How do you fit a small helical binder against a surface that is both greasy and highly charged? This site on a DUF4031 domain-containing protein from Actinomycetota put a tryptophan-bearing loop beside a helix rich in arginine and alanine, and an 87-residue minibinder had to span both.

Target sequence: MAVYVDNAFAVGNWGRWTGGGHLQADTPEELHEFAGRIGLRREWFQAKPGRPENDHYDLTRKGRERALELGAVDEDRAAGARRRRVIRQDRQTRGATAQADCW

Starting binder: IKELEAIEKSVNEEFVKDADEAKAKLGGDKKKLRKEFEKIHKKAYKKMKKKFDEYIEKNGGKEADVVMDLLEMAKDDFRNFLNDKLQ

The two are predicted to dock like this:
């Protein structure tokens, strides 16, 4: 079980998001539970239909700091994209395996 | 990968500047502001996509899926930033 935070808003002026990032997790259950622990409201959740590995919450600087304090894994943008690649590939592999079982 | 970060920094700075200027000019008229934000979003996405496509080509297609993942995340970040400013 792991929760991840990136540094997406570290550069530039993103208003109240400046210094923040994206919050993701290995499962939706872990993500929502962790988000609640750091004070996020469920309606701030960003679902990405068709690309569920991109589901996330946006964090302010304080939210990102809190997430790291509570044990979220600090990752850069590229590390996050490569992690999401693995999730996407696993989904494709399970689909292929399930199809093979039916044949 | 540092080249992609430089591209993101440049596009993001211009995007935020454009959004702030539009809000200052049009903040009393949500219809006009929304229409201008749509233009700003389209501009930022197109610029970043062009530069990311050039990066992929320059690097022989290496990790194109990772680069496109970052582009999709940025597209959503632009949209969310603008929606927040419309509030």

All structures here were predicted, and the binding outcomes were computed from them rather than measured. Each candidate was compared with its parent, the best design at that point.

The first candidate was A74→R, at a binder helix 3 alanine with no steady target contact. Binding was predicted to be greatly improved, and this became the parent. The arginine hydrogen-bonded to the backbone of target A8 and lay against target W14, which apparently outweighed having the positive target R77 nearby.

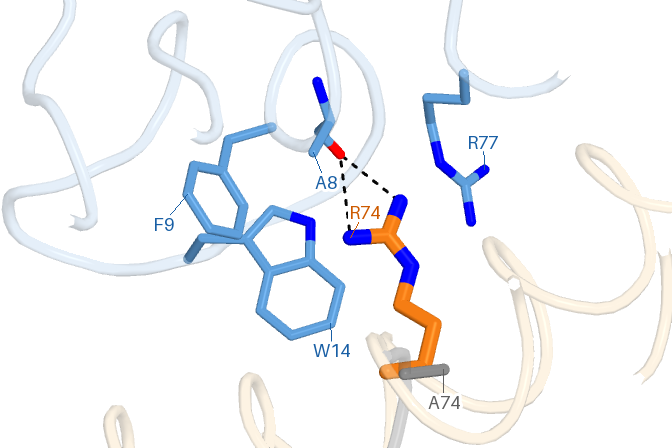
A74→R, with the old side chain gray, the new one orange, and target A8, F9, W14 and R77 blue. Only one of the repeated predictions is pictured each time, with dashes for its possible hydrogen bonds; the text follows the consensus of the predictions, so the two can differ.

L70→P replaced a helix 3 leucine resting on target R77 and A81. Predicted binding deteriorated versus the parent. Proline kept only the R77 contact and, lacking a backbone NH, probably strained the helix too.

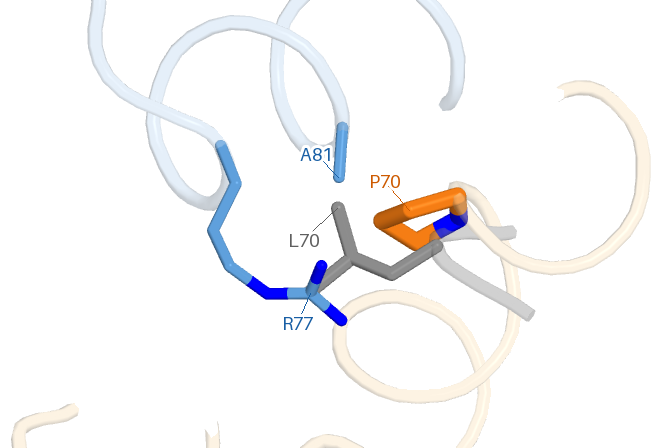
L70→P beside target R77 and A81.

A turn earlier, V66→F changed a valine touching target A81. This was predicted to weaken binding. The ring reached target A78 as well, but binder E63 lost its salt bridges to target R82 and R85, and binder L70 left target A81. The extra bulk may have wedged the helices apart.

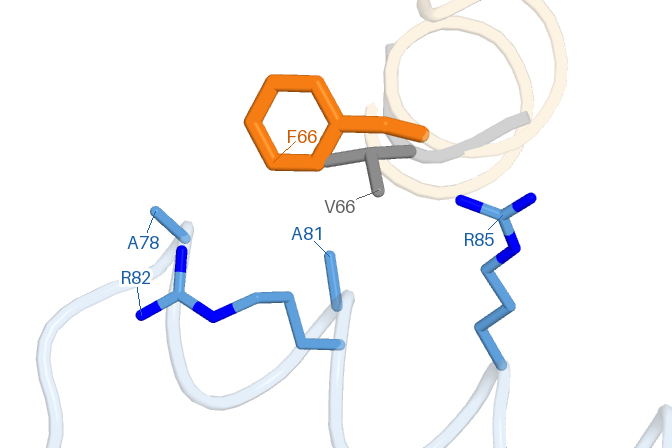
V66→F with target A78, A81, R82 and R85.

R74→E reversed the charge of the side chain that held the target's A8 backbone and W14. Modelled binding was severely impaired. Glutamate still touched W14 but could not donate a hydrogen bond, suggesting that this bond mattered more than matching the charge of target R77.

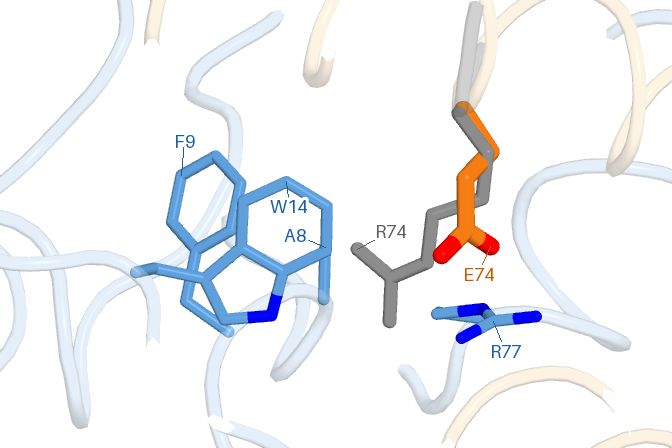
R74→E with target A8, F9, W14 and R77.

Near the end of helix 3, D84→Q neutralized an aspartate that paired with target R16 and touched W17. Predicted binding held steady, and the parent was kept. Glutamine lay against both residues, so the salt bridge seemed dispensable.

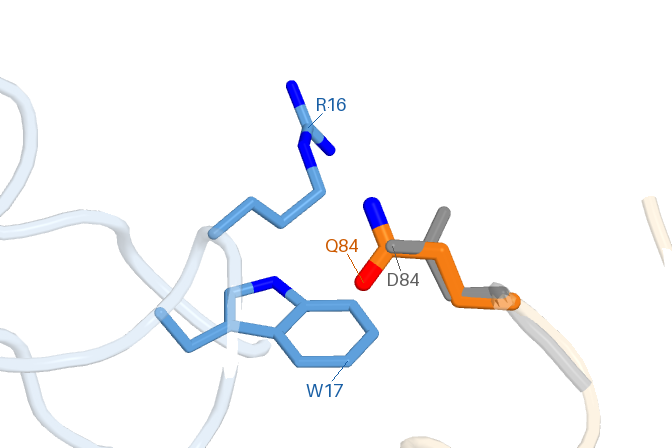
D84→Q beside target R16 and W17.

N80→V removed a helix 3 asparagine hydrogen-bonded to target Q46 and D58. It left computed binding about as it was and was not retained. Valine leaned on target W17 instead, perhaps trading polar contacts for nonpolar ones of similar worth.

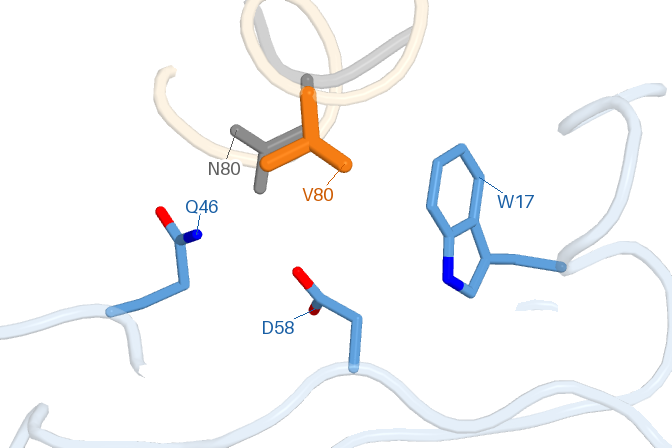
N80→V among target W17, Q46 and D58.

V66→Y again replaced the binder valine over target A81. Binding was predicted to be impaired. Like phenylalanine, tyrosine added target A78 while binder E63 lost its salt bridges and binder L70 its contact with target A81. Ring size was the likely common problem.

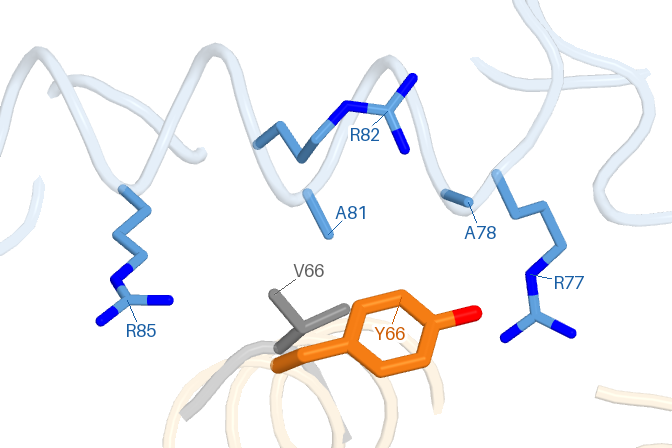
V66→Y with target R77, A78, A81, R82 and R85.

I1→M + L70→Q + R74→I changed the N-terminal residue grazing target A78, the leucine on target R77 and A81, and the arginine on target A8 and W14. Predicted binding improved over the parent, and all three were carried forward. M1 brushed target A78 and R82, Q70 met target R77 and A78, and I74 rested on target R77 without the backbone hydrogen bond. Binder E8 and V66 also gained contacts along the target helix, but this candidate alone could not apportion credit.

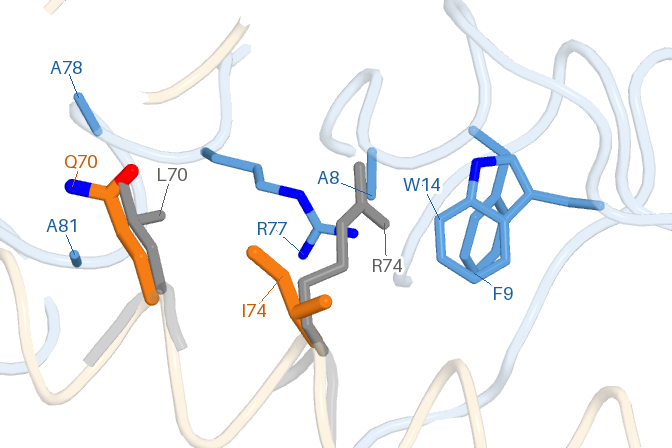
L70→Q and R74→I with target A8, W14, R77, A78 and A81.

E72→A trimmed a helix 3 glutamate that only skimmed target R51. This left predicted binding essentially unchanged, and the parent stayed. Alanine made no lasting contact, as would suit a peripheral position.

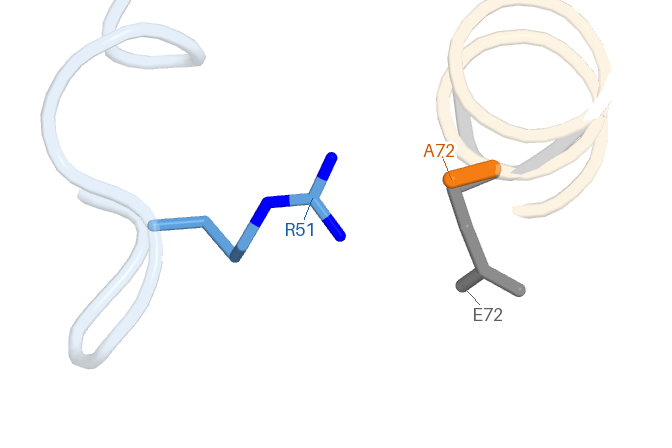
E72→A near target R51.

D77→E lengthened a binder helix 3 aspartate that touched target F9 and W14, hydrogen-bonded to target H22 and paired with target R77, all close to the target's acidic D58. Computed binding was badly impaired. Glutamate kept the aromatic contacts but lost both polar links. With the charge unchanged, one extra methylene seemed enough to misplace the carboxylate.

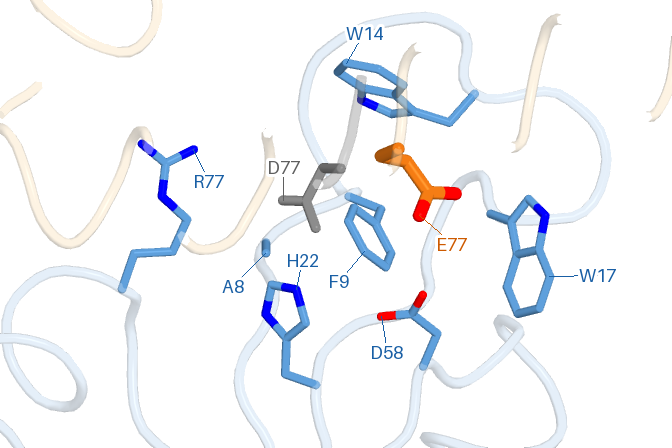
D77→E among target F9, W14, H22, D58 and R77.

Q70→S + M73→L + N80→D altered three helix 3 residues. Q70 had touched target R77 and A78, M73 had nestled among target H22, N54, H56 and R84, and N80 had bonded to target Q46 and D58. Predicted binding fell below the parent's. S70 hydrogen-bonded to target R77, L73 lost target H56 and R84, and D80 paired with target K48 but sat near D58. Binder E63 also lost its salt bridges. Poorer packing and acid repulsion were both plausible causes.

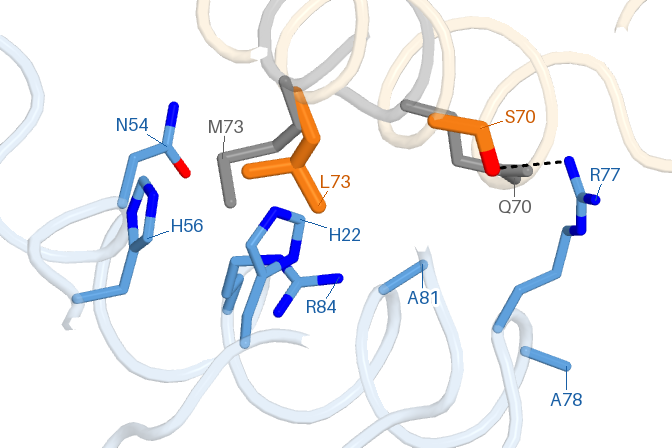
Q70→S and M73→L with target H22, N54, H56, R77 and R84.

I74→R put arginine back where isoleucine rested on target R77. This was predicted to strengthen binding, and it became the parent. Arginine regained the target's A8 backbone and W14 while still touching R77. The earlier triple mutant therefore probably owed its gain to M1, Q70 or both, despite its isoleucine.

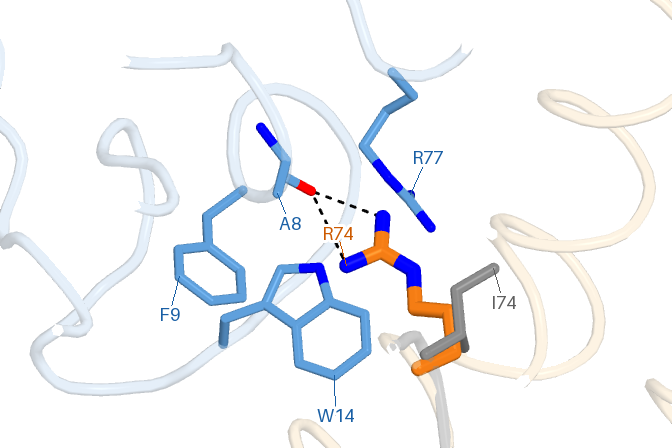
I74→R with target A8, F9, W14 and R77.

Q70→E charged a glutamine that lay against target R77 and hydrogen-bonded to it through the binder backbone. Modelled binding held level with the parent, so Q70 stayed. Glutamate kept both interactions and added a salt bridge to that arginine, whose benefit may have been offset by the cost of shedding water.

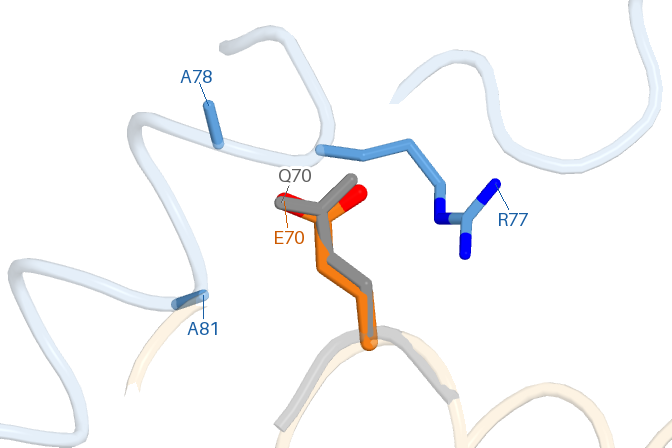
Q70→E beside target R77, A78 and A81.

On binder helix 1, N12→Y replaced an asparagine that touched target G12 and W14 and hydrogen-bonded to the target's N13 backbone. The mutation weakened predicted binding. Tyrosine kept the packing but not the bond, while binder V16 and F81 lost target N13 and G15, respectively. The loop apparently sat less snugly against the larger residue.

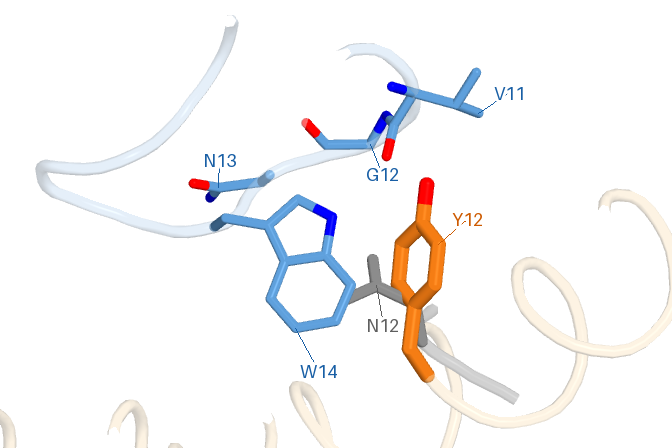
N12→Y against target V11, G12, N13 and W14.

V16→N + Q70→Y + D84→F changed the helix 1 valine on target N13, the glutamine on target R77, and the aspartate on target R16 and W17. Binding was computed to be impaired. N16 gained a hydrogen bond to the target's N13 backbone, and both rings kept their packing partners, but the backbone bond from 70 and the salt bridge from 84 disappeared. Binder N12 also left target W14. No single cause could be separated out.

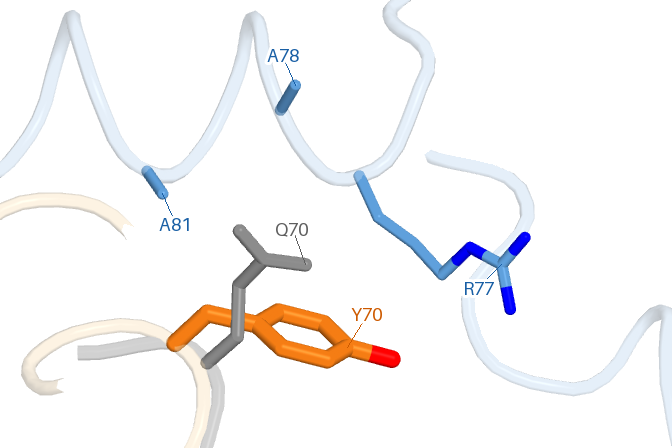
Q70→Y beside target R77, A78 and A81.

Q70→D + D77→N + F81→H altered the glutamine on target R77, the aspartate on target F9, W14 and H22, and a helix 3 phenylalanine on target W14 and G15. Predicted binding deteriorated sharply. The new contacts looked reasonable: D70 paired with target R77, N77 kept the bond to target H22, and H81 bonded to the target loop's backbone. However, binder R74 lost target A8 and W14, an indirect effect that may explain the drop.

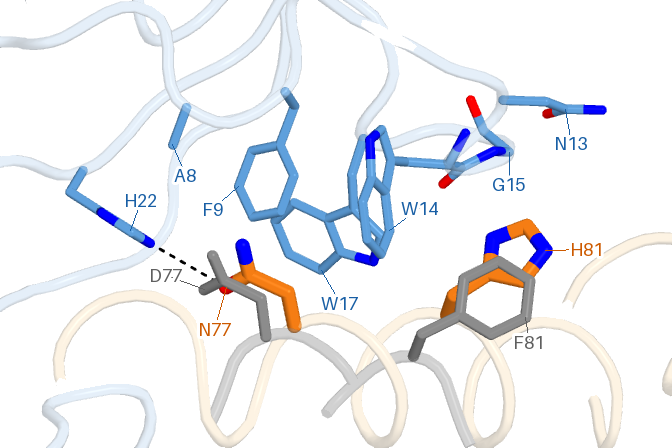
D77→N and F81→H with target A8, F9, W14, G15 and H22.

K9→R + R74→E + D84→P replaced the helix 1 lysine on target V11, the arginine on target A8, W14 and R77, and the aspartate on target R16 and W17. Together they were predicted to weaken binding greatly. R9 kept target V11, E74 held only a salt bridge to target R77, and P84 made no steady contact. Glutamate at 74 was the main suspect, having done similar damage alone, though proline may also have frayed the helix.

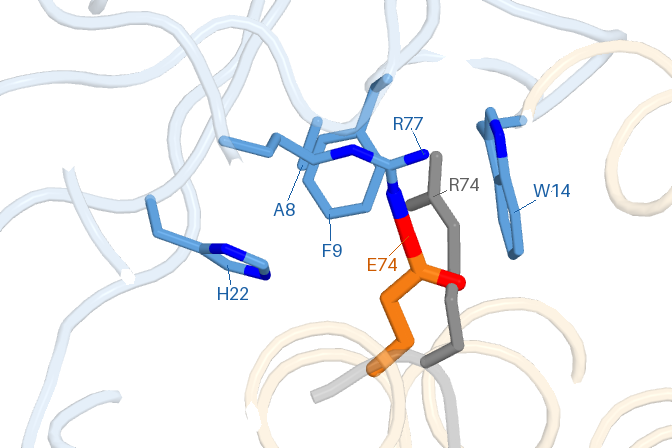
R74→E with target A8, F9, W14, H22 and R77.

G60→E + D69→N + Q70→L changed a loop glycine with no steady contact, a helix 3 aspartate that touched target A81 and paired with target R84 and R88, and the glutamine on target R77. Predicted binding was preserved, and the parent was kept. E60 found no partner, N69 hydrogen-bonded to target N54 and R84, and L70 covered target R77 and A81. These contacts may have made up for the lost salt bridges.

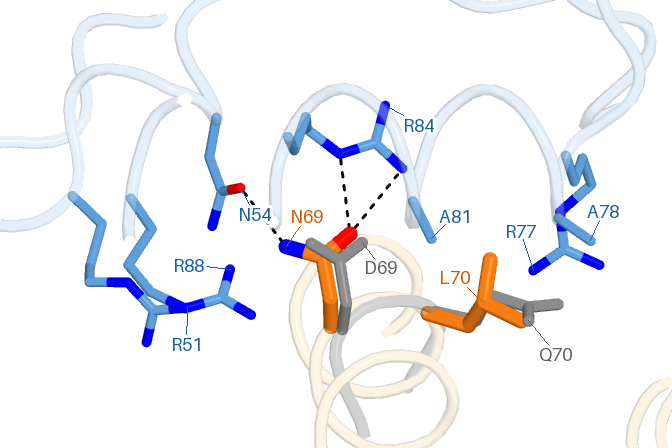
D69→N and Q70→L with target N54, R77, A81, R84 and R88.

The best design overall was I1→M + L70→Q + A74→R relative to the start, with far better predicted binding and a confidently modelled interface.

Its sequence: MKELEAIEKSVNEEFVKDADEAKAKLGGDKKKLRKEFEKIHKKAYKKMKKKFDEYIEKNGGKEADVVMDQLEMRKDDFRNFLNDKLQ

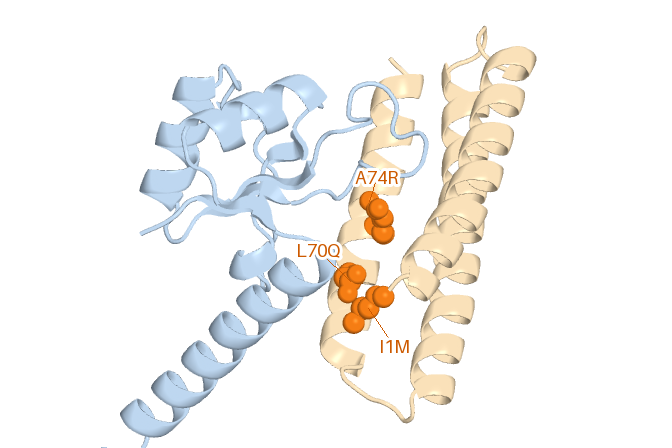
The whole final complex, with the target pale blue, the binder pale orange, and side chains that differ from the start as orange spheres.

For this target, the predictions most clearly favored arginine at binder position 74, reaching the target's A8 backbone and W14, and a short aspartate at 77, bonded to target H22. They also preferred asparagine to tyrosine at 12, against the target loop, and compact valine at 66, which left binder E63 paired with target R82 and R85. Binder M73 sat among the target histidines, and binder F78 and F81 covered target W14, although none of these three was tested alone.

Binder positions 72, 80 and 84 each tolerated a substitution, and 70 accepted glutamine, glutamate or leucine. The predictions disfavored glutamate at 74 or 77, aromatic rings at 66, and proline at 70. Even on this arginine-rich surface, they rewarded side-chain fit and hydrogen-bond geometry more than added negative charge.